# Nanobody edits at the N-terminal surface of a MiaE-like hydroxylase

The target is a tRNA-(ms2io6A)-hydroxylase (MiaE)-like protein from Bowdeniella. The site combines its N-terminal stretch with two neighbouring loops and the helix ends beside them.

Target sequence: MSSHFPSDERTSLLGAALLIAFHQLAEDSFHAPTPRQKLALAELAAEEMTVLKTLPPFIDAPIVRRADAAVVDFYCRIQPQDWHERLVKTYVSFNLVQDFLRAIIADDESVGDAARAHLSSSAHVDFVQEELRPALTDDQQLTARLSLWGRRVMGETIAVVRHLIDAEPSVLPGDSAATMTELTRAHSQRMSALGLAP

Starting nanobody (VHH): QVQLVETGGGSVQAGDSLTLSCAASERISSFVVMGWYRQVPGKEREPVAALWIPRGKANYADSVEGRFTISRDNAKNTMYLRMSSLKPEDTAVYYCAAHQRVTDYDAELYWGQGTQVTVSS

A model of the two together, with the target as the first chain:
């Protein structure tokens, strides 16, 4: 059975992103050092699925296969070496993608309130800041390493976003250059908020 | 529980027109998207047309663009598929489908029973 409705690439991309976020958070949970951290991340992963279930069928839409392929390639190139790198990887990539998704659904009345609220949630940001800020306070070597790592993650995430826009320009209703500039600005602010250089 | 009932199927000749109806047990405004799928025996159901309710927009599969028109009558809680310039390859069972967000965190996809459309050369 084909599982999508005709011509809604934006809703389908939202669905793909929620599924990918679930996988990323579940993997982070598996690697977390303590059961408390594992549970917190598993609960965040579960929220992705809760929201995803409210969307119209999307899984067979062509953009979903393209997003999945791009993310598989991204994961092969961006492999964290420890817990801190894993936290920064998700902090950078997750928030860039959330900014992108908010831009693509801004005027889309077919997207429900729960999904909109989810894309604006700070729950993962708060988790990462609580985990990392103490470690960064007295460790300039770690700060420098995570800053360089974050820059690499940001560059690869932007490449994925650019690839998807190029493949299906209709997903982005506005000026893509302006959108990409705002993603970069927001990323820089989030890195600074964590005490890391963008 | 939402019920969807298709009517209007039948046998016609190539080039003819036919209009399918999908009567819903709830207001059309309660759905996010309503649409039509079709299935040829031995193959998977494929999407044909969709009416995206909040957007107020209709979208179509490439194979029917320009020939089929989806519309609604809110007073009758009914969605229509007007099929013009029918071809033998349009022969299939046509299903109405509707997606509804029941709550902020719960959604359902409803299907009708299907109605046969047969287009002879």
């Amino acid at each position: 059975m084909s599982s999508h409705f005709p011509s809604d690439e934006r809703t389908s991309l939202l669905g793909a992103a929620l599924l990918i976020a679930f996988h990323q958070l579940a993997e982070d949970s598996f690697h977390a050092p303590t059961p408390r951290q594992k549970l917190a991340l598993a609960e965040l992963a579960a929220e992705e699925m809760t929201v995803l279930k409210t969307l119209p069928p999307f899984i067979d839409a062509p953009i979903v296969r393209r997003a999945d392929a791009a993310v598989v390639d991204f994961y092969c190139r961006i492999q964290p070496q420890d817990w801190h790198e894993r936290l920064v990887k998700t902090y950078v990539s997750f928030n860039l993608v959330q900014d992108f998704l908010r831009a693509i659904i801004a005027d889309d009345e077919s997207v429900g309130d729960a999904a909109r609220a989810h894309l604006s949630s700070s729950a993962h940001v708060d988790f990462v800041q609580e985990e990392l800020r103490p470690a960064l306070t007295d460790d300039q070597q770690l700060t420098a390493r995570l800053s360089l790592w974050g820059r690499r993650v940001m560059g690869e995430t932007i490449a994925v976003v650019r690839h998807l826009i190029d493949a299906e320009p209709s997903v982005l209703p506005g000026d893509s250059a302006a959108t990409m500039t705002e993603l970069t600005r927001a990323h820089s602010q989030r890195m600074s908020a964590l005490g890391l250089a963008p | 529980q939402v019920q969807l009932v298709e009517t209007g199927g039948g046998s016609v000749q190539a080039g003819d027109s036919l209009t399918l109806s999908c009567a819903a047990s709830e207001r059309i405004s309660s759905f996010v998207v309503m649409g039509w799928y079709r299935q040829v025996p031995g193959k998977e159901r494929e999407p044909v047309a969709a009416l995206w309710i909040p957007r107020g927009k209709a979208n179509y599969a490439d194979s029917v663009e320009g020939r089929f028109t989806i519309s609604r009558d809110n007073a009758k809680n009914t969605m229509y598929l007007r099929m013009s310039s029918l071809k033998p390859e349009d022969t299939a069972v046509y299903y109405c489908a509707a997606h509804q967000r029941v709550t902020d965190y719960d959604a359902e996809l409803y299907w009708g029973q299907g109605t046969q459309v047969t287009v002879s050369s």

Numbering runs sequentially along each chain and follows no antibody scheme. Nothing here is measured in a lab: the structures are predicted, and every outcome is computed from the modelled interface. Each design is compared with the parent sequence, meaning the best one so far.

## CDR2 and CDR3 around the target's prolines

Changing Trp52 to Tyr in CDR2 gives a far poorer predicted binder. The tryptophan lies against the target's Phe5, Asp8 and Pro56 and hydrogen-bonds to the Pro6 backbone. With tyrosine, no reliable pose emerges. A single ring probably cannot reproduce both the indole's broad surface and the placement of its NH.

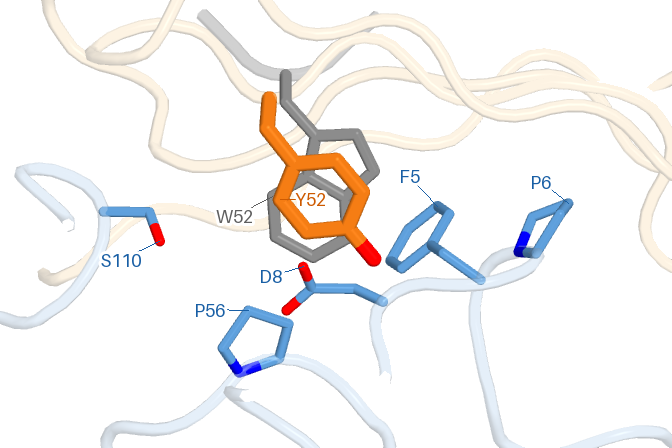
Trp52 to Tyr near target Phe5, Pro6, Asp8 and Pro56, with the old side chain gray, the new one orange and target residues blue. Here and below, any dashes link polar atoms that lie close in one sampled model; some don't hold up in repeat predictions, and the text doesn't count them.

The next design combines Pro54 to Ala in CDR2 with His99 to Phe and Asp106 to Glu in CDR3, and is a far better predicted binder. His99 hydrogen-bonds to the target's Thr54 backbone and touches Leu55 and Pro56. Phe99 gives up that bond but covers the whole Thr54 to Pro57 stretch, while the binder's Arg101 picks up a bond to the Thr54 backbone.

Ala54 keeps target Glu109 but lets go of Ser110, Glu106 has no lasting contact where aspartate grazed Thr54, and the binder's Trp52 leaves Phe5. A nonpolar ring suits leucine and proline, but no edit can be credited alone. All three enter the parent sequence.

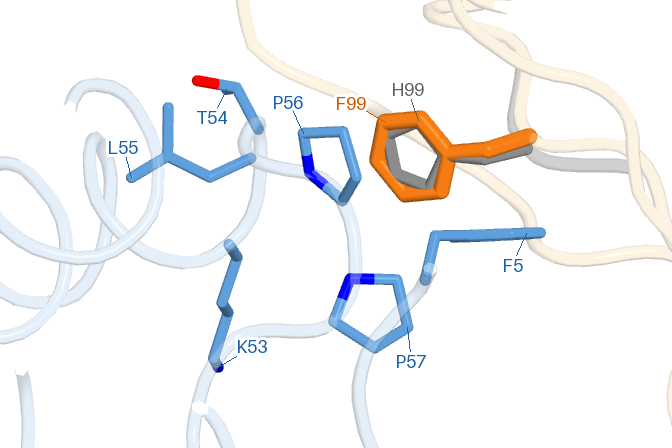
His99 to Phe beside target Thr54, Leu55, Pro56 and Pro57.

## CDR3 over Phe5 and the helices

With Leu109 to Tyr in CDR3, the design is a poorer predicted binder. Leucine rests on the target's Phe5, and tyrosine reaches Pro57 as well. However, the backbone hydrogen bond between framework Arg45 and target Ser2 disappears, so the larger ring may be nudging the target's N-terminus out of place.

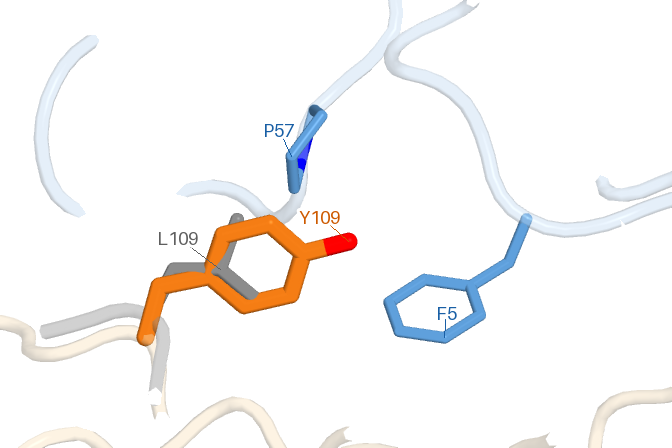
Leu109 to Tyr beside target Phe5 and Pro57.

Tyr105 to Ser, also in CDR3, makes a poorer predicted binder. The tyrosine spans the target's Thr50 and Ala114, which sit on separate helices, whereas serine only brushes Thr54. It is probably too short to cover that patch.

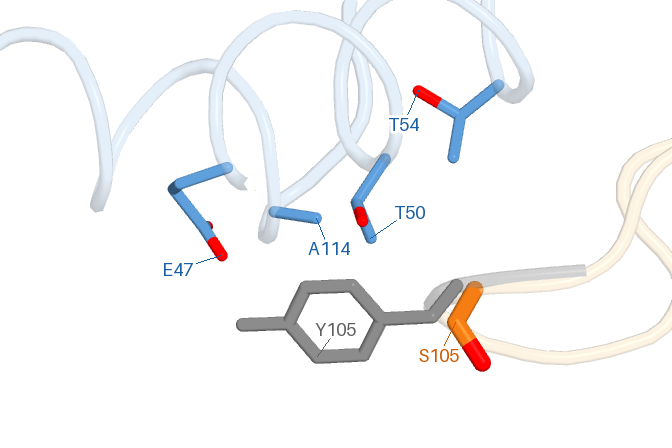
Tyr105 to Ser near target Thr50, Thr54 and Ala114.

Combining Val33 to Ala in CDR1 with Tyr105 to Phe and Leu109 to Phe yields a far poorer predicted binder, with no dependable docking. In the parent sequence, Val33 contacts target Phe5 and Pro56, Leu109 contacts Phe5, and Tyr105 covers Thr50 and Ala114. Reshaping two neighbours of Phe5 could spoil its fit, though the lost hydroxyl at 105 cannot be ruled out.

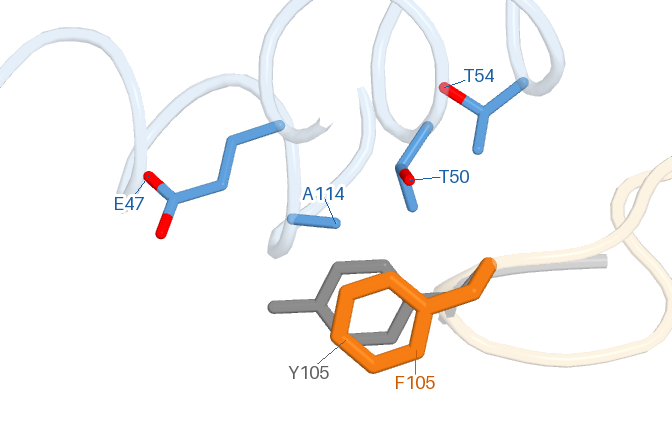
Tyr105 to Phe near target Glu47, Thr50, Thr54 and Ala114.

## CDR2 along Pro6 to Asp8

Editing Asn59 to Phe in CDR2 produces a better predicted binder. Asparagine touches the target's Pro6 and Ser7 without hydrogen bonding to them. Phenylalanine keeps both and extends to Asp8, plausibly because a flat ring can lie along the proline and the chain beyond it. Phe59 joins the parent sequence.

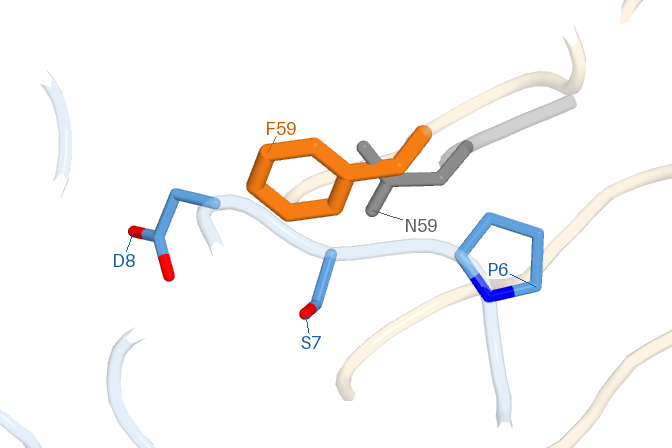
Asn59 to Phe alongside target Pro6, Ser7 and Asp8.

## CDR1 and the CDR3 rim

A design carrying Val32 to Tyr in CDR1 is a far poorer predicted binder. Valine sits against the target's Ser110, and the tyrosine version has no trustworthy pose. There may be too little room for a ring between the target's loops.

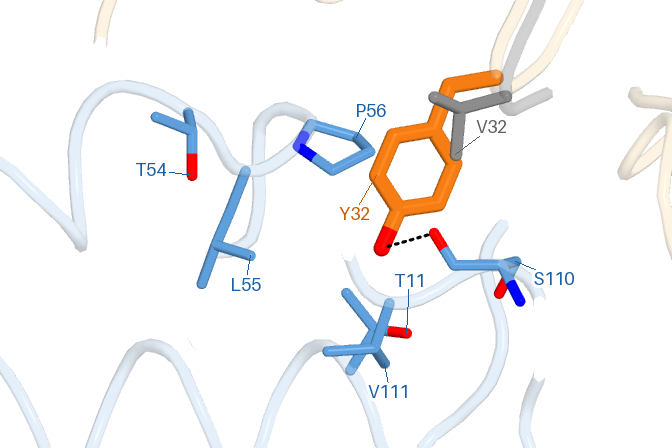
Val32 to Tyr near target Thr54, Pro56, Ser110 and Val111.

Thr103 to Ser in CDR3 leaves an about equally good predicted binder. Neither side chain keeps steady contact with the target, so dropping a methyl group presumably costs little. The parent sequence retains threonine.

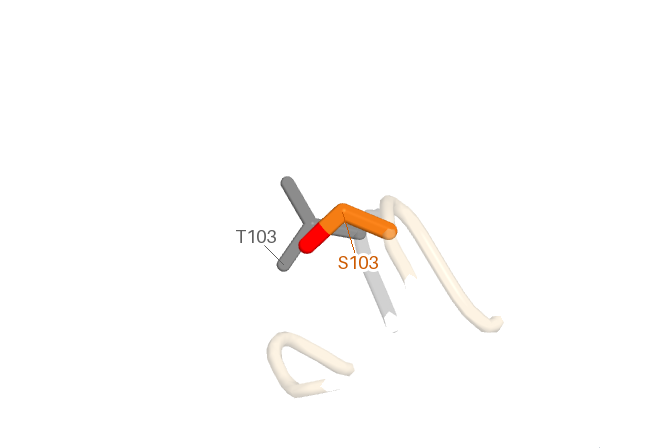
Thr103 to Ser, with no target residue close enough to draw.

After Met34 to Phe in CDR1, the design is neither an appreciably better nor a poorer predicted binder. Both side chains only graze the target's Phe5. The binder's Trp52 and Phe99 gain contact with Phe5 while Val32 loses Ser110, shifts that may offset each other. Methionine stays.

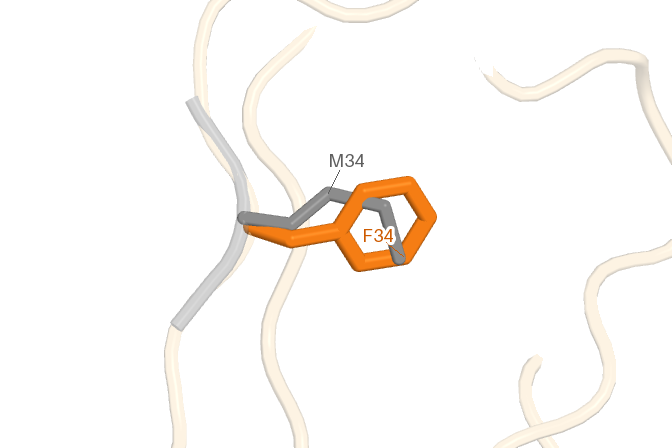
Met34 to Phe, with no target residue near enough to be shown.

## Around Phe5 and Pro56

Phe99 to Tyr makes for a far poorer predicted binder. The ring still covers target Thr54 to Pro57, and tyrosine adds hydrogen bonds to the backbone of Lys53, Thr54 and Leu55. Meanwhile, the binder's Arg45 loses its backbone bond to Ser2. Local contacts do not explain so large a drop, though accommodating the hydroxyl might shift the whole nanobody.

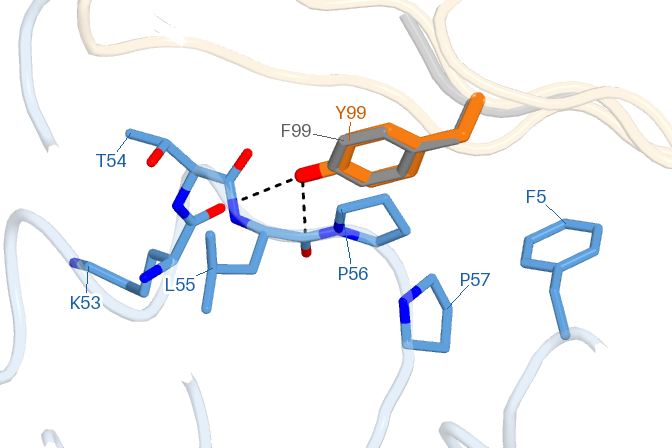
Phe99 to Tyr beside target Lys53, Thr54, Leu55, Pro56 and Pro57.

Together, Val32 to Ser, Val33 to Ala and Leu109 to Val give a far poorer predicted binder whose placement is uncertain. All three trim nonpolar side chains, which in the parent sequence meet target Ser110 (Val32), Phe5 and Pro56 (Val33), and Phe5 again (Leu109). The interface is probably left underfilled. Ala33 appears in the earlier three-edit design that also lost its pose, but is never tested alone.

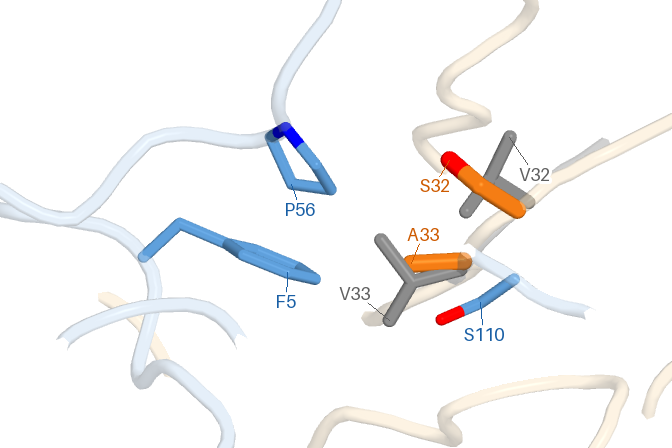
Val32 to Ser and Val33 to Ala near target Phe5, Pro56 and Ser110.

Leu109 to Ile on its own results in a far poorer predicted binder. Isoleucine touches the target's Pro57 instead of Phe5. The binder's Pro47 gains Phe5 and Trp52 gains Asp8, but Trp52 loses Ser7 and its bond to Pro6, and the Arg45 bond to Ser2 goes too. Since the two side chains are isomers, shape is the likely cause: branching next to the backbone seems to disturb how the target's N-terminal stretch lies.

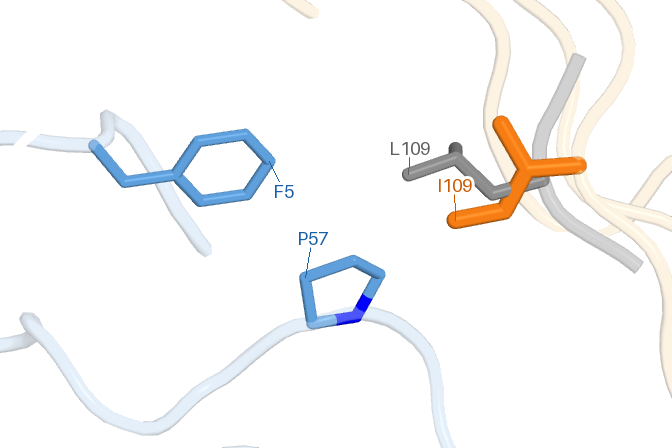
Leu109 to Ile beside target Phe5 and Pro57.

## The aromatic residues of CDR2 and CDR3

From Phe59 to Leu comes a far poorer predicted binder. Leucine holds target Pro6 and Ser7 but misses Asp8, as asparagine did, and the binder's Val32 slips off Ser110. This suggests that the ring's reach and flatness matter more than hydrophobicity alone.

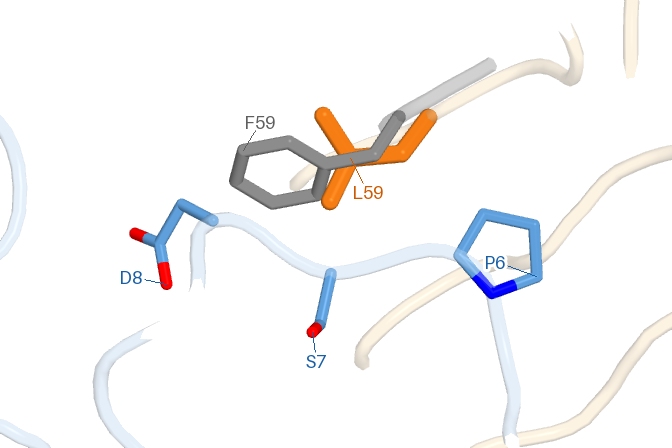
Phe59 to Leu alongside target Pro6, Ser7 and Asp8.

The design with Phe99 to Arg is a far poorer predicted binder and cannot be placed with confidence. The phenylalanine's partners, target Thr54 to Pro57, offer no acidic side chain, so arginine would probably bury an uncompensated charge.

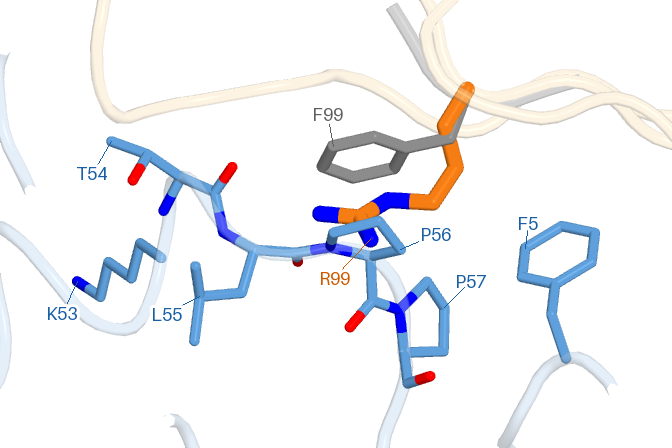
Phe99 to Arg, laid onto the earlier design's pose, near target Phe5 and Lys53 to Pro57.

Making Trp52 to Phe, Phe99 to Tyr and Ala107 to Asn in CDR3 all at once gives a far poorer predicted binder, without a credible pose. In the parent sequence, Trp52 bonds to the target's Pro6 backbone and contacts Ser7, Thr11, Pro56 and Ser110. Phe99 covers Thr54 to Pro57, and Ala107 just skims Lys53 and Thr54. Phenylalanine cannot donate the indole's hydrogen bond, and Tyr99 is already unfavourable alone, but each edit's share here is unknown.

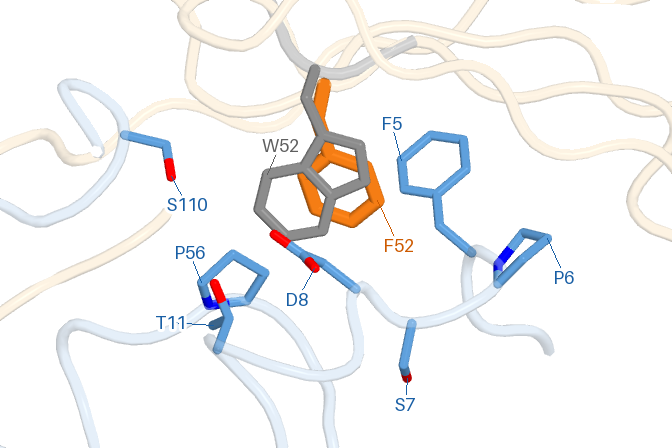
Trp52 to Phe near target Pro6, Ser7, Thr11, Pro56 and Ser110.

## The whole interface

The best design overall carries Pro54 to Ala, Asn59 to Phe, His99 to Phe and Asp106 to Glu. It is a far better predicted binder than the start, with a confidently modelled interface.

Final sequence: QVQLVETGGGSVQAGDSLTLSCAASERISSFVVMGWYRQVPGKEREPVAALWIARGKAFYADSVEGRFTISRDNAKNTMYLRMSSLKPEDTAVYYCAAFQRVTDYEAELYWGQGTQVTVSS

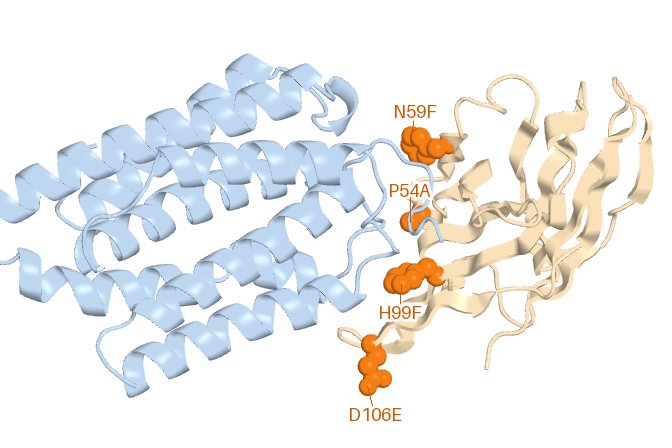
The final complex, with the target pale blue, the binder pale orange and side chains that differ from the start as orange spheres.

The predictions favor a close nonpolar fit around the target's Phe5 and Pro56. On the binder, that means leucine at 109 rather than tyrosine or isoleucine, with valine retained at 33. They also favor an aromatic residue on each neighbouring patch: Trp52 bonding to the Pro6 backbone, Phe59 along Pro6 to Asp8, Phe99 over Thr54 to Pro57, and Tyr105 across Thr50 and Ala114.

The modelled interface also uses framework Tyr37, Glu44 and Arg45 to hold the target's N-terminal backbone, and binder Arg55 to form salt bridges with Asp8 and Asp108, though no edit tests these residues. Binder positions 34 and 103 tolerate the substitutions tried.

What the predictions disfavor is a bulky ring at 32, a smaller ring at 52, leucine at 59, a hydroxyl or positive charge at 99, and a short side chain at 105. Extra local contacts do not make a better predicted binder in the designs where the hold on the target's N-terminus loosens.